Side-chain replacements in a minibinder for a head decoration protein

The target is a head decoration protein from Pectinatus frisingensis: MSIRDTVTGVSYDALIADSSVPALTKIVTLTAGQGILARGTILGITTSTGNAVVVKTGATDGSAAANCILADDNVDTTNAAVNATAYVSGVFTRDLLTVSTGDTVAVHEEELRDKSIYLTKISQ

The starting binder has 85 residues: GNDDDEVDEFVNLQATVRRGNELAPLPPQAISPLSPNEFELNLDGVRFDKPGTYTFRAILFPRDKSGRIRTAIRTYTIEVPPAHQ

The two are predicted to dock like this:
Amino acid sequence: MSIRDTVTGVSYDALIADSSVPALTKIVTLTAGQGILARGTILGITTSTGNAVVVKTGATDGSAAANCILADDNVDTTNAAVNATAYVSGVFTRDLLTVSTGDTVAVHEEELRDKSIYLTKISQ
Amino acid sequence: GNDDDEVDEFVNLQATVRRGNELAPLPPQAISPLSPNEFELNLDGVRFDKPGTYTFRAILFPRDKSGRIRTAIRTYTIEVPPAHQ
């Protein structure tokens, strides 16, 4: 069976800033107990499990290094691990990215660049 | 919006299928453009052999008329009853 649909009026979500680098995706497993995670959350990968958590400067489990950006709408991890889509490349609007309280997007920018994930500011 | 929000072409299309916490990409061939602003999602390769809500998400990268790449998401659900029939 097939579904056909028409796209009129594009998304109000400006997270993807331009097409110079394709916004490719992978599936990640978000560790339980992180609450509701927003699209645009910067994720690190814990080395022992391969699961994704919000990137955290100073973490010793491997998640201090930014790996990817959460692509799915507000994902509720409160009671269980959740599989989600994350961007592994592309050009993203810096002001729409999310990190933990006490962390900053700026400290992770070079880590993301090393993975072909680039940040820019969009004037609209 | 305005004319800048209109779709001129799809520069990339991706799709996933979810049932509960089982999430998988569909093959690239399962989603394709039909026209500058229309696409087709072909579900022939999907096995609906487990009960539950199958949620399909088309993740679309339209180019608007100003040349910017945007994201559009379309969601479709198929309900599969328990397999006792």
């Amino acid at each position: 069976m097939s579904i056909r649909d028409t796209v009129t009026g594009v998304s109000y979500d400006a997270l993807i800033a331009d097409s110079s680098v394709p916004a490719l995706t992978k599936i990640v497993t978000l560790t339980a107990g992180q609450g509701i995670l927003a699209r645009g959350t910067i994720l690190g990968i814990t080395t022992s499990t391969g699961n994704a958590v919000v990137v955290k400067t100073g973490a010793t489990d491997g998640s201090a290094a930014a790996n990817c950006i959460l692509a799915d709408d507000n994902v509720d991890t409160t009671n269980a691990a959740v599989n989600a889509t994350a961007y592994v490349s592309g050009v993203f609007t810096r002001d729409l990215l999310t990190v933990s309280t006490g962390d900053t997007v700026a400290v992770h920018e070079e880590e993301l660049r090393d993975k072909s994930i680039y940040l820019t500011k969009i004037s609209q | 919006g305005n004319d800048d929000d209109e779709v001129d072409e799809f520069v990339n299309l991706q799709a996933t299928v979810r049932r509960g916490n089982e999430l998988a990409p569909l093959p690239p061939q399962a989603i394709s453009p039909l026209s500058p602003n229309e696409f087709e999602l072909n579900l022939d390769g999907v096995r609906f052999d487990k009960p539950g809500t199958y949620t399909f998400r088309a993740i679309l990268f339209p180019r608007d008329k100003s040349g910017r790449i945007r994201t559009a998401i379309r969601t479709y659900t198929i309900e599969v009853p328990p397999a006792h029939q």

The site includes the target's N-terminal strand, the loops after it, and a surface around target Ile27, Asp72 and Asn83. In the starting model, binder residues 37 to 43 pair with the N-terminal stretch through backbone hydrogen bonds, as neighboring strands do in a sheet. All structures and effects on binding described here come from computation, not experiment.

Each design is compared with the parent, the best sequence up to that point. Target residues are always marked as such, and all others belong to the binder.

1. Problem: What does p.Asp5Trp do in the loop near the binder's N terminus? Solution: The replacement is computed to be neutral. Asp5 only grazes target Gly9, whereas the broad tryptophan ring rests against target Gly9 and Val10. Covering more of this loop brings no evident benefit, and the starting sequence remains the parent.

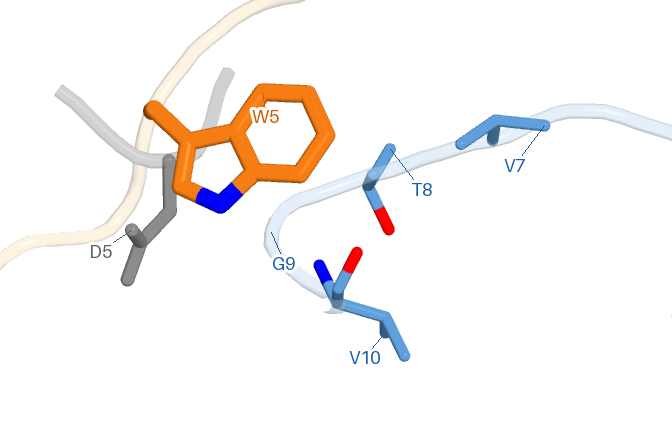
The p.Asp5Trp site beside target Gly9 and Val10, with the old binder laid onto the new pose, the old side chain gray, the new one orange and target residues blue. These views use one predicted model apiece and draw its polar contacts as dashes; a bond that most other predictions lack is treated as absent in the text.

2. Problem: How does the binder respond to p.Asn21Ser, in the loop after its first strand? Solution: This change is computed to be unfavorable and is dropped. Asn21 hydrogen bonds to the backbone of target Ala81 and Asn83 and lies against target Val82 and Asn83. Serine may be too short to do the same, but the variant cannot be placed reliably on the target, so its contacts are unknown.

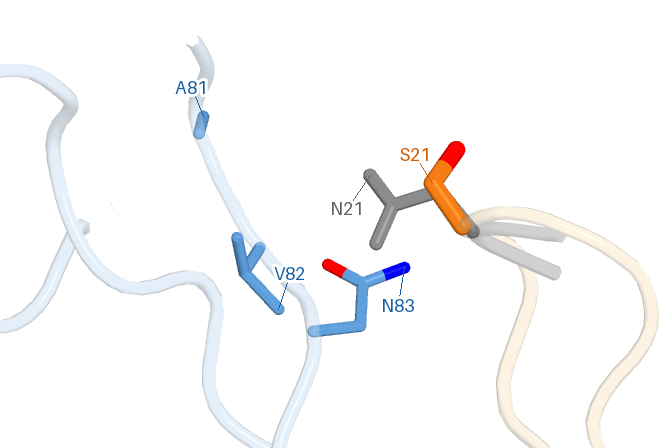
The p.Asn21Ser variant laid onto the parent's pose, beside target Ala81, Val82 and Asn83.

3. Problem: What follows from pairing p.Leu43Met, in a loop, with p.Arg63Pro in strand 5? Solution: The pair is computed to make no real difference, so the parent stays. Methionine preserves leucine's backbone bond to target Met1 and its nonpolar contact with target Met1 and Ile3. Neither residue at 63 engages the target steadily. Elsewhere, Phe48 reaches target Met1 while binder Val7 leaves target Val7.

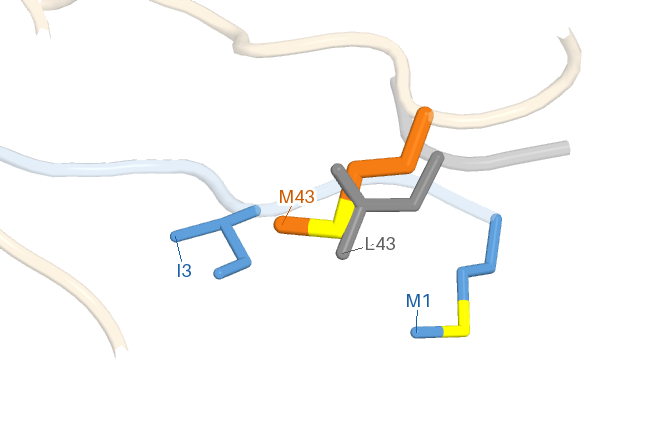
Replacement p.Leu43Met next to target Met1 and Ile3.

4. Problem: How do p.Glu38Gln and p.Glu40Lys, both in strand 4, affect the design? Solution: Their joint effect is computed to be neutral, and neither is kept. Gln38 hydrogen bonds to target Thr6, which Glu38 hardly reaches. Lys40 still lies along target Ser2 and Arg4 but gives up glutamate's hydrogen bond and salt bridge to them, and Arg74 loses its salt bridge to target Asp5. Gains and losses may cancel, or each may be small.

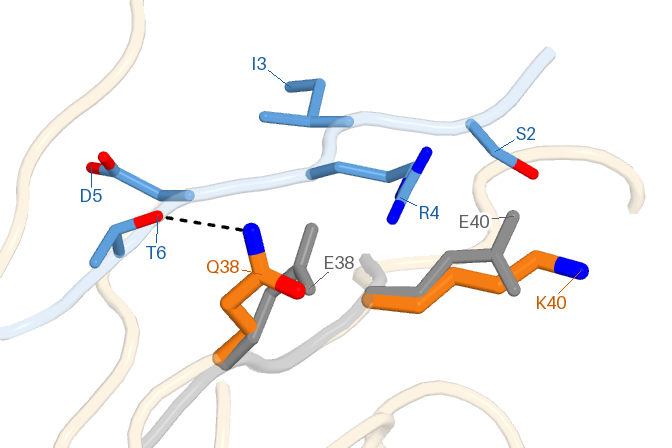
Replacements p.Glu38Gln and p.Glu40Lys along target Ser2 to Thr6.

5. Problem: What happens when p.Glu40Leu makes that position nonpolar? Solution: The design is computed to be level with the parent, which stays. Leucine keeps contact with target Ser2 and Arg4 without the polar bonds, suggesting that the salt bridge contributes little. Meanwhile, Gln14 gains a hydrogen bond to the backbone of target Ala23, and Leu43 parts from target Ile3.

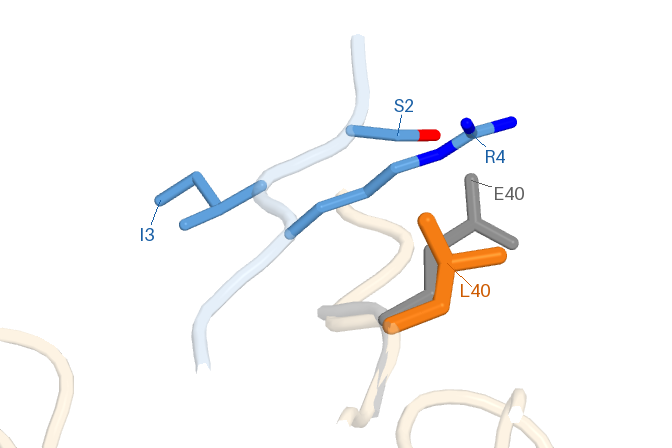
Replacement p.Glu40Leu beside target Ser2, Ile3 and Arg4.

6. Problem: What comes of adding aromatic rings through p.Arg18Tyr in strand 1 and p.Thr71Phe in strand 6? Solution: Together they are computed to be unfavorable, and both are discarded. In the parent, Arg18 hydrogen bonds to the backbone of target Asn83, and Thr71 skims target Ser11 and Ile16. The variant has no dependable modelled position. A lost bond or crowding by phenylalanine could be responsible, but the two cannot be separated.

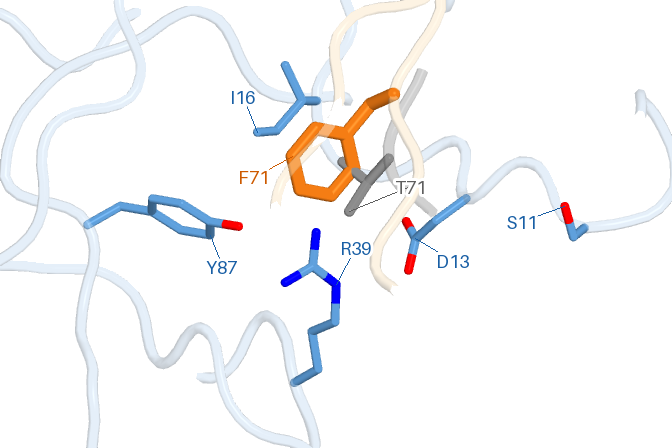
Replacement p.Thr71Phe among target Ser11, Asp13, Ile16, Arg39 and Tyr87.

7. Problem: How does the combination of p.Asp5Thr and p.Glu40Arg fare? Solution: It is computed to be neutral and is not adopted. Thr5 merely brushes target Val10. Arg40 touches target Ser2 and puts a positive charge near target Arg4, where glutamate offers a negative one. Tolerance of this mismatch suggests again that charge at 40 matters little, perhaps because water screens it.

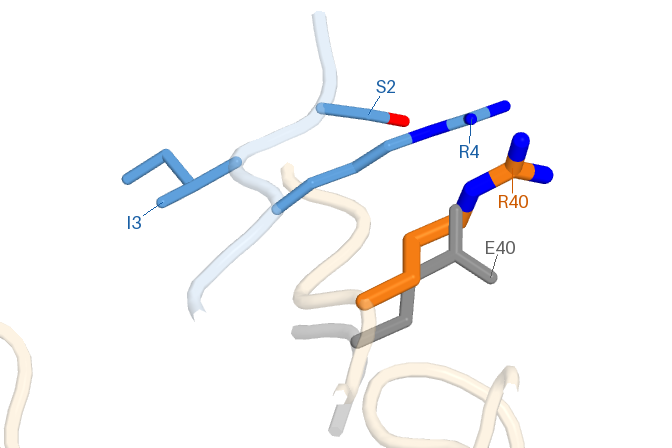
Replacement p.Glu40Arg with target Ser2, Ile3 and Arg4.

8. Problem: What is the effect of p.Asn37His, in the loop leading into strand 4? Solution: Histidine is computed to be favorable, and this design becomes the parent. Both residues make the same main-chain hydrogen bond with target Val7, so local contacts do not explain the result. Farther away, Leu60 now meets target Val7 and Ile73 meets target Asp13, which may reflect a small shift in how the binder sits.

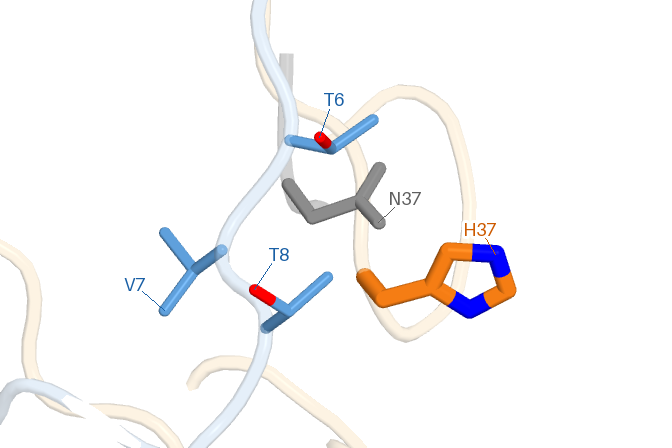
Replacement p.Asn37His near target Thr6, Val7 and Thr8.

9. Problem: Does exchanging one positive residue for another matter, as in p.Arg57Lys on strand 5? Solution: The exchange is computed to be favorable and is carried forward. Arg57 forms a salt bridge with target Asp72 and bonds to the backbone of target Ala71, but it also sits close to target Arg39. Lysine retains only the salt bridge, so relief of charge repulsion is a plausible cause. Other contacts also shift, with Pro25 gaining target Ile27 and Ile73 losing target Asp13.

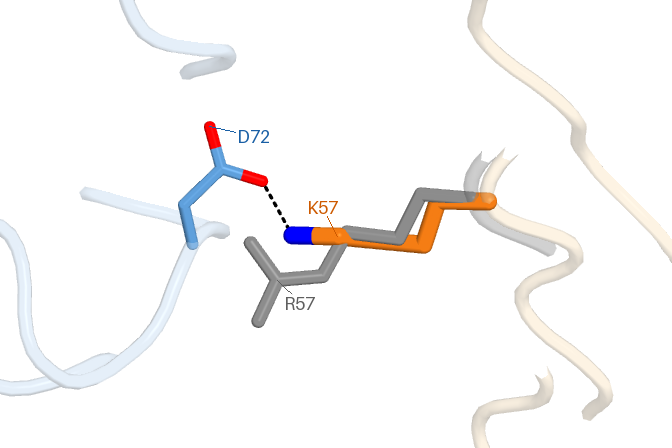
Replacement p.Arg57Lys and target Asp72, with the old binder laid onto the new pose.

10. Problem: What does p.Phe61Glu do farther along strand 5? Solution: It is computed to be unfavorable, so Phe61 stays. Both side chains lie against target Ile16, but Arg68 loses its hydrogen bond to the backbone of target Ser123, Thr71 loses its bond to target Asp13, and Ala72 leaves target Val7. In this parent, the cost may come from those wider changes more than from setting a charge beside isoleucine.

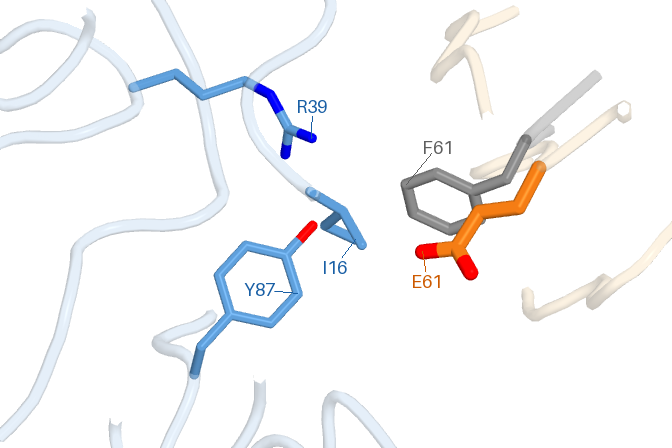
Replacement p.Phe61Glu with target Ile16, Arg39 and Tyr87.

11. Problem: How does the design respond to p.Leu23Ala in strand 2? Solution: The replacement is computed to be strongly unfavorable and is rejected. Leucine nestles against target Ile27, Asn83 and Ala84, whereas alanine's methyl group scarcely reaches target Ile27. Nearby Asn21 also loses its side-chain contacts with target Asn83. Leucine therefore seems both to cover a nonpolar patch and to steady the neighboring polar interactions.

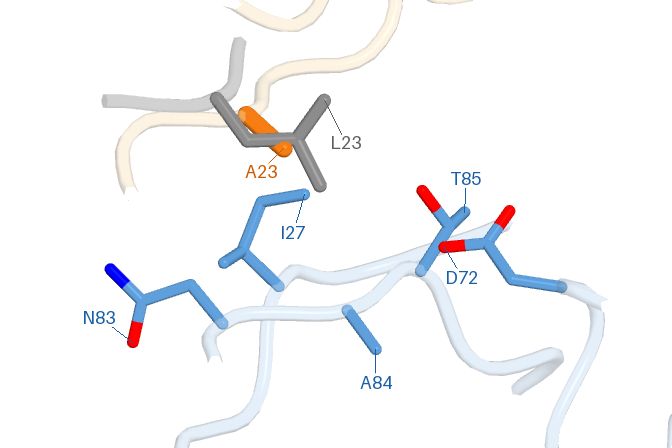
Replacement p.Leu23Ala facing target Ile27, Asn83 and Ala84.

12. Problem: What changes with p.Arg74His in strand 6? Solution: The outcome is computed to be neutral, leaving the parent in place. Arginine hydrogen bonds to the backbone of target Thr6, while histidine bonds to target Asp5 instead, and Ala72 loses contact with target Val7. One polar link appears to stand in for the other.

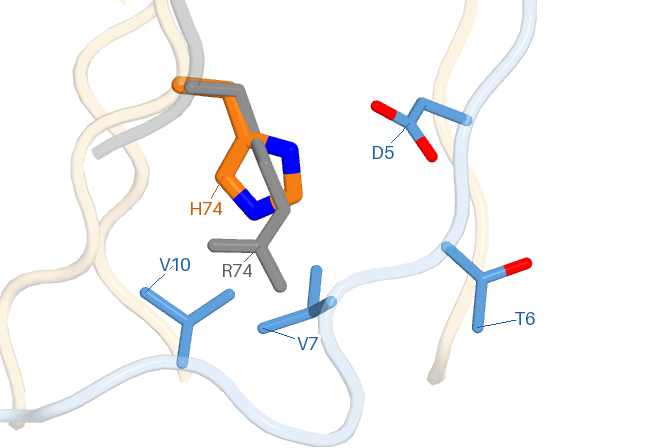
Replacement p.Arg74His beside target Asp5, Thr6, Val7 and Val10.

13. Problem: What results from p.Asp4Glu in the N-terminal loop together with p.Asp64Leu in strand 5? Solution: This pair is computed to be favorable, and both enter the parent. Position 4 has no lasting target contact before or after. Asp64 has none either, but Leu64 settles against target Tyr12, and Pro62 joins it. Covering the aromatic ring plausibly outweighs the hydrogen bonds lost by Arg68 and Thr71, although neither replacement is tested alone.

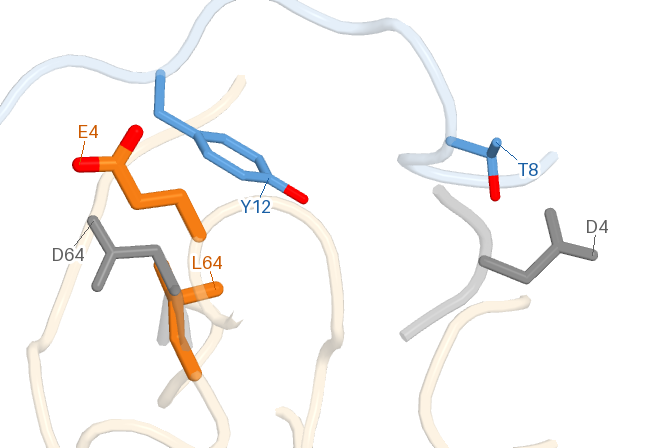
Replacements p.Asp4Glu and p.Asp64Leu with target Thr8 and Tyr12.

14. Problem: How does p.Phe61Glu behave in the present parent? Solution: Here it is computed to be neutral, and it is not kept. Contact with target Ile16 again persists, but now Asp5 makes a backbone hydrogen bond to target Tyr12, Val11 touches target Ser19, and Gln14 bonds to target Thr25. The Arg68 and Thr71 bonds lost in design 10 are already absent, which may be why the same replacement costs less.

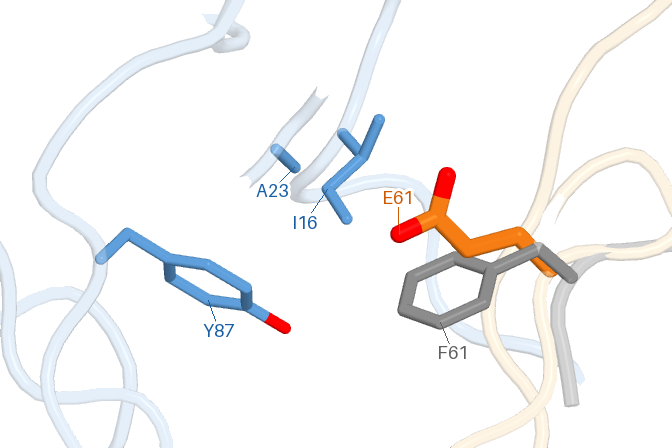
Replacement p.Phe61Glu near target Ile16, Ala23 and Tyr87.

15. Problem: What if p.Pro25Glu in strand 2 accompanies p.Phe61Glu? Solution: The two are computed to leave the design about where it is, so the parent stands. Pro25 has no stable contact in this parent, whereas Glu25 hydrogen bonds to target Thr25 and leans on target Ile27. Glu61 stays against target Ile16. The longer set of contacts does not translate into stronger predicted binding.

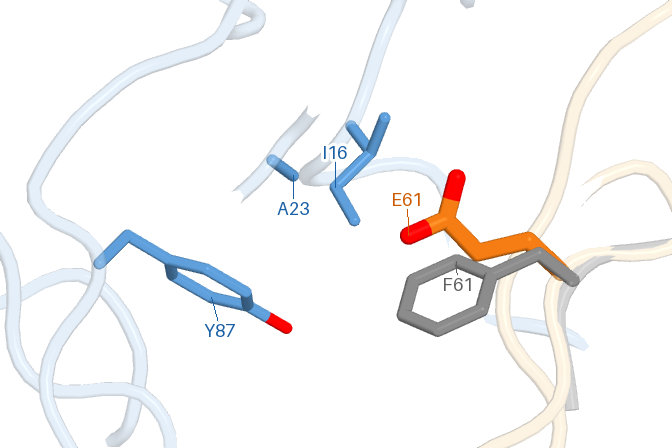
The p.Phe61Glu site in this design, with target Ile16, Ala23 and Tyr87.

16. Problem: What do p.Pro62Val in strand 5 and p.Ile69Val in strand 6 do together? Solution: They are computed to be favorable and form the new parent. Val62 keeps proline's contact with target Tyr12 and adds target Val7. Val69 rests on target Asp18, which Ile69 only grazes. Valine suits strands and can donate the backbone hydrogen bond that proline cannot, so strand geometry and closer packing may both help, though neither replacement can be credited alone.

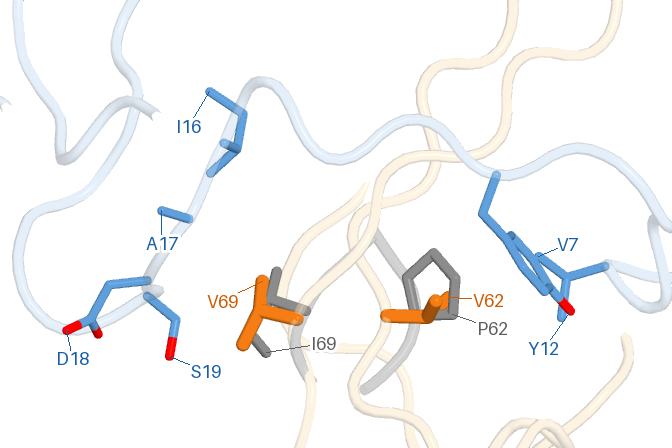
Replacements p.Pro62Val and p.Ile69Val with target Val7, Tyr12 and Ile16 to Ser19.

17. Problem: How does p.Arg74Lys compare with the parent? Solution: Lysine is computed to be neutral, and arginine is retained. Lys74 keeps the bond to the backbone of target Thr6, adds a salt bridge with target Asp5 and touches target Val10. Losses elsewhere may offset this, since Val62 leaves target Val7, Val11 leaves target Ser19, and Gln14 no longer bonds to target Ala23.

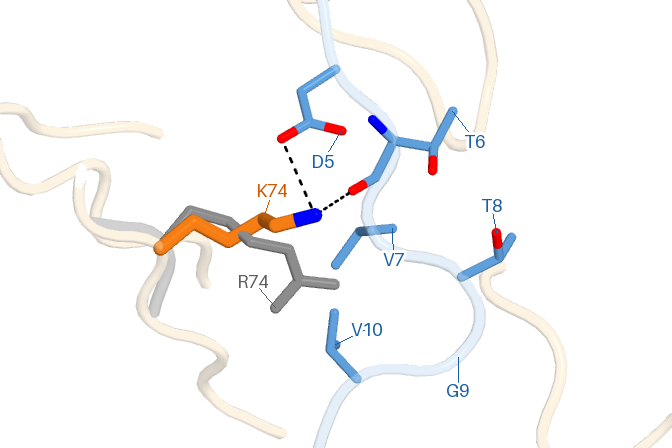
Replacement p.Arg74Lys alongside target Asp5 to Val10.

18. Problem: What is the result of p.Leu43Ile, in the loop after strand 4, with p.Ala72Tyr in strand 6? Solution: The combination is computed to be unfavorable and is set aside. Ile43 holds on to target Met1 but loses target Ile3. Ala72 touches only target Tyr12, whereas Tyr72 also spreads over target Val7, Thr8 and Ser11. However, Leu64 loses target Tyr12 and Arg70 loses target Ala14. The bulky ring may displace its neighbors, isoleucine may fit less well, or both.

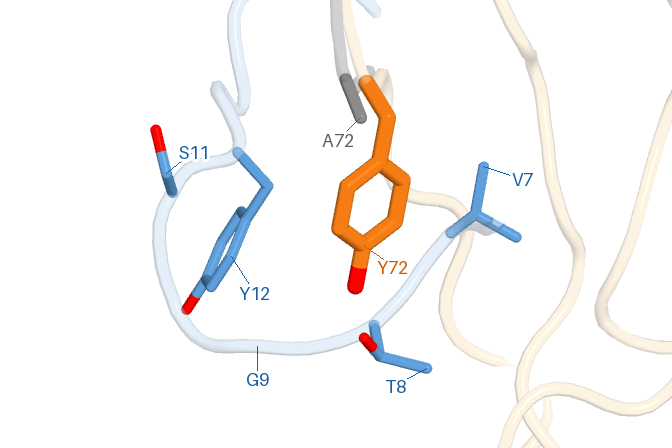
Replacement p.Ala72Tyr among target Val7, Thr8, Ser11 and Tyr12.

The best overall is design 16, which carries p.Asp4Glu, p.Asn37His, p.Arg57Lys, p.Pro62Val, p.Asp64Leu and p.Ile69Val. It is computed to be far more favorable than the start, and its interface is predicted with confidence.

Its sequence is: GNDEDEVDEFVNLQATVRRGNELAPLPPQAISPLSPHEFELNLDGVRFDKPGTYTFKAILFVRLKSGRVRTAIRTYTIEVPPAHQ

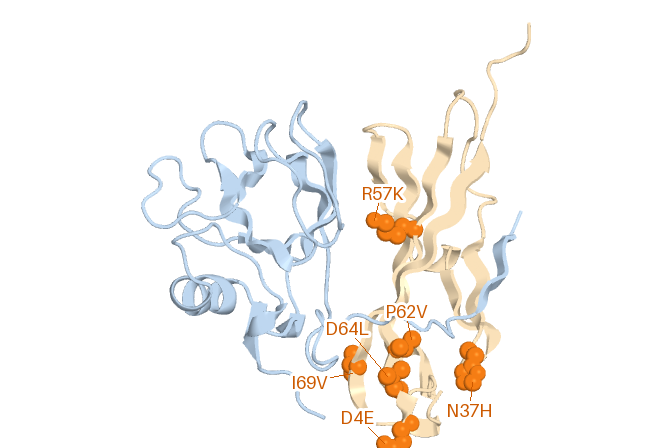
The whole final complex, with the target pale blue, the binder pale orange and side chains that differ from the start as orange spheres.

The predictions favor a binder that pairs with the target's N-terminal stretch through the backbone of residues 37, 39, 41 and 43, with Leu41, Leu43, Tyr76 and Ile78 covering target Met1 and Ile3. The clearest side-chain preference is for a sizeable nonpolar residue at 23, here leucine against target Ile27 and Ala84, with Asn21 bonding to the target backbone nearby. Histidine is preferred to asparagine at 37, and lysine to arginine at 57, where it reaches target Asp72 while avoiding target Arg39. Aliphatic residues at 62 and 64 around target Tyr12, and valine at 69, are also favored, though only on the evidence of paired replacements.

The predictions argue against shortening residues 21 or 23, against aromatic rings at 18 and 71 together, and against combining Ile43 with Tyr72. Glutamate at 61 is unfavorable or neutral depending on the parent, making phenylalanine the safer choice. Positions 5, 40 and 74 accept every alternative tried without clear gain, so an extra contact or salt bridge there is not enough to expect tighter binding.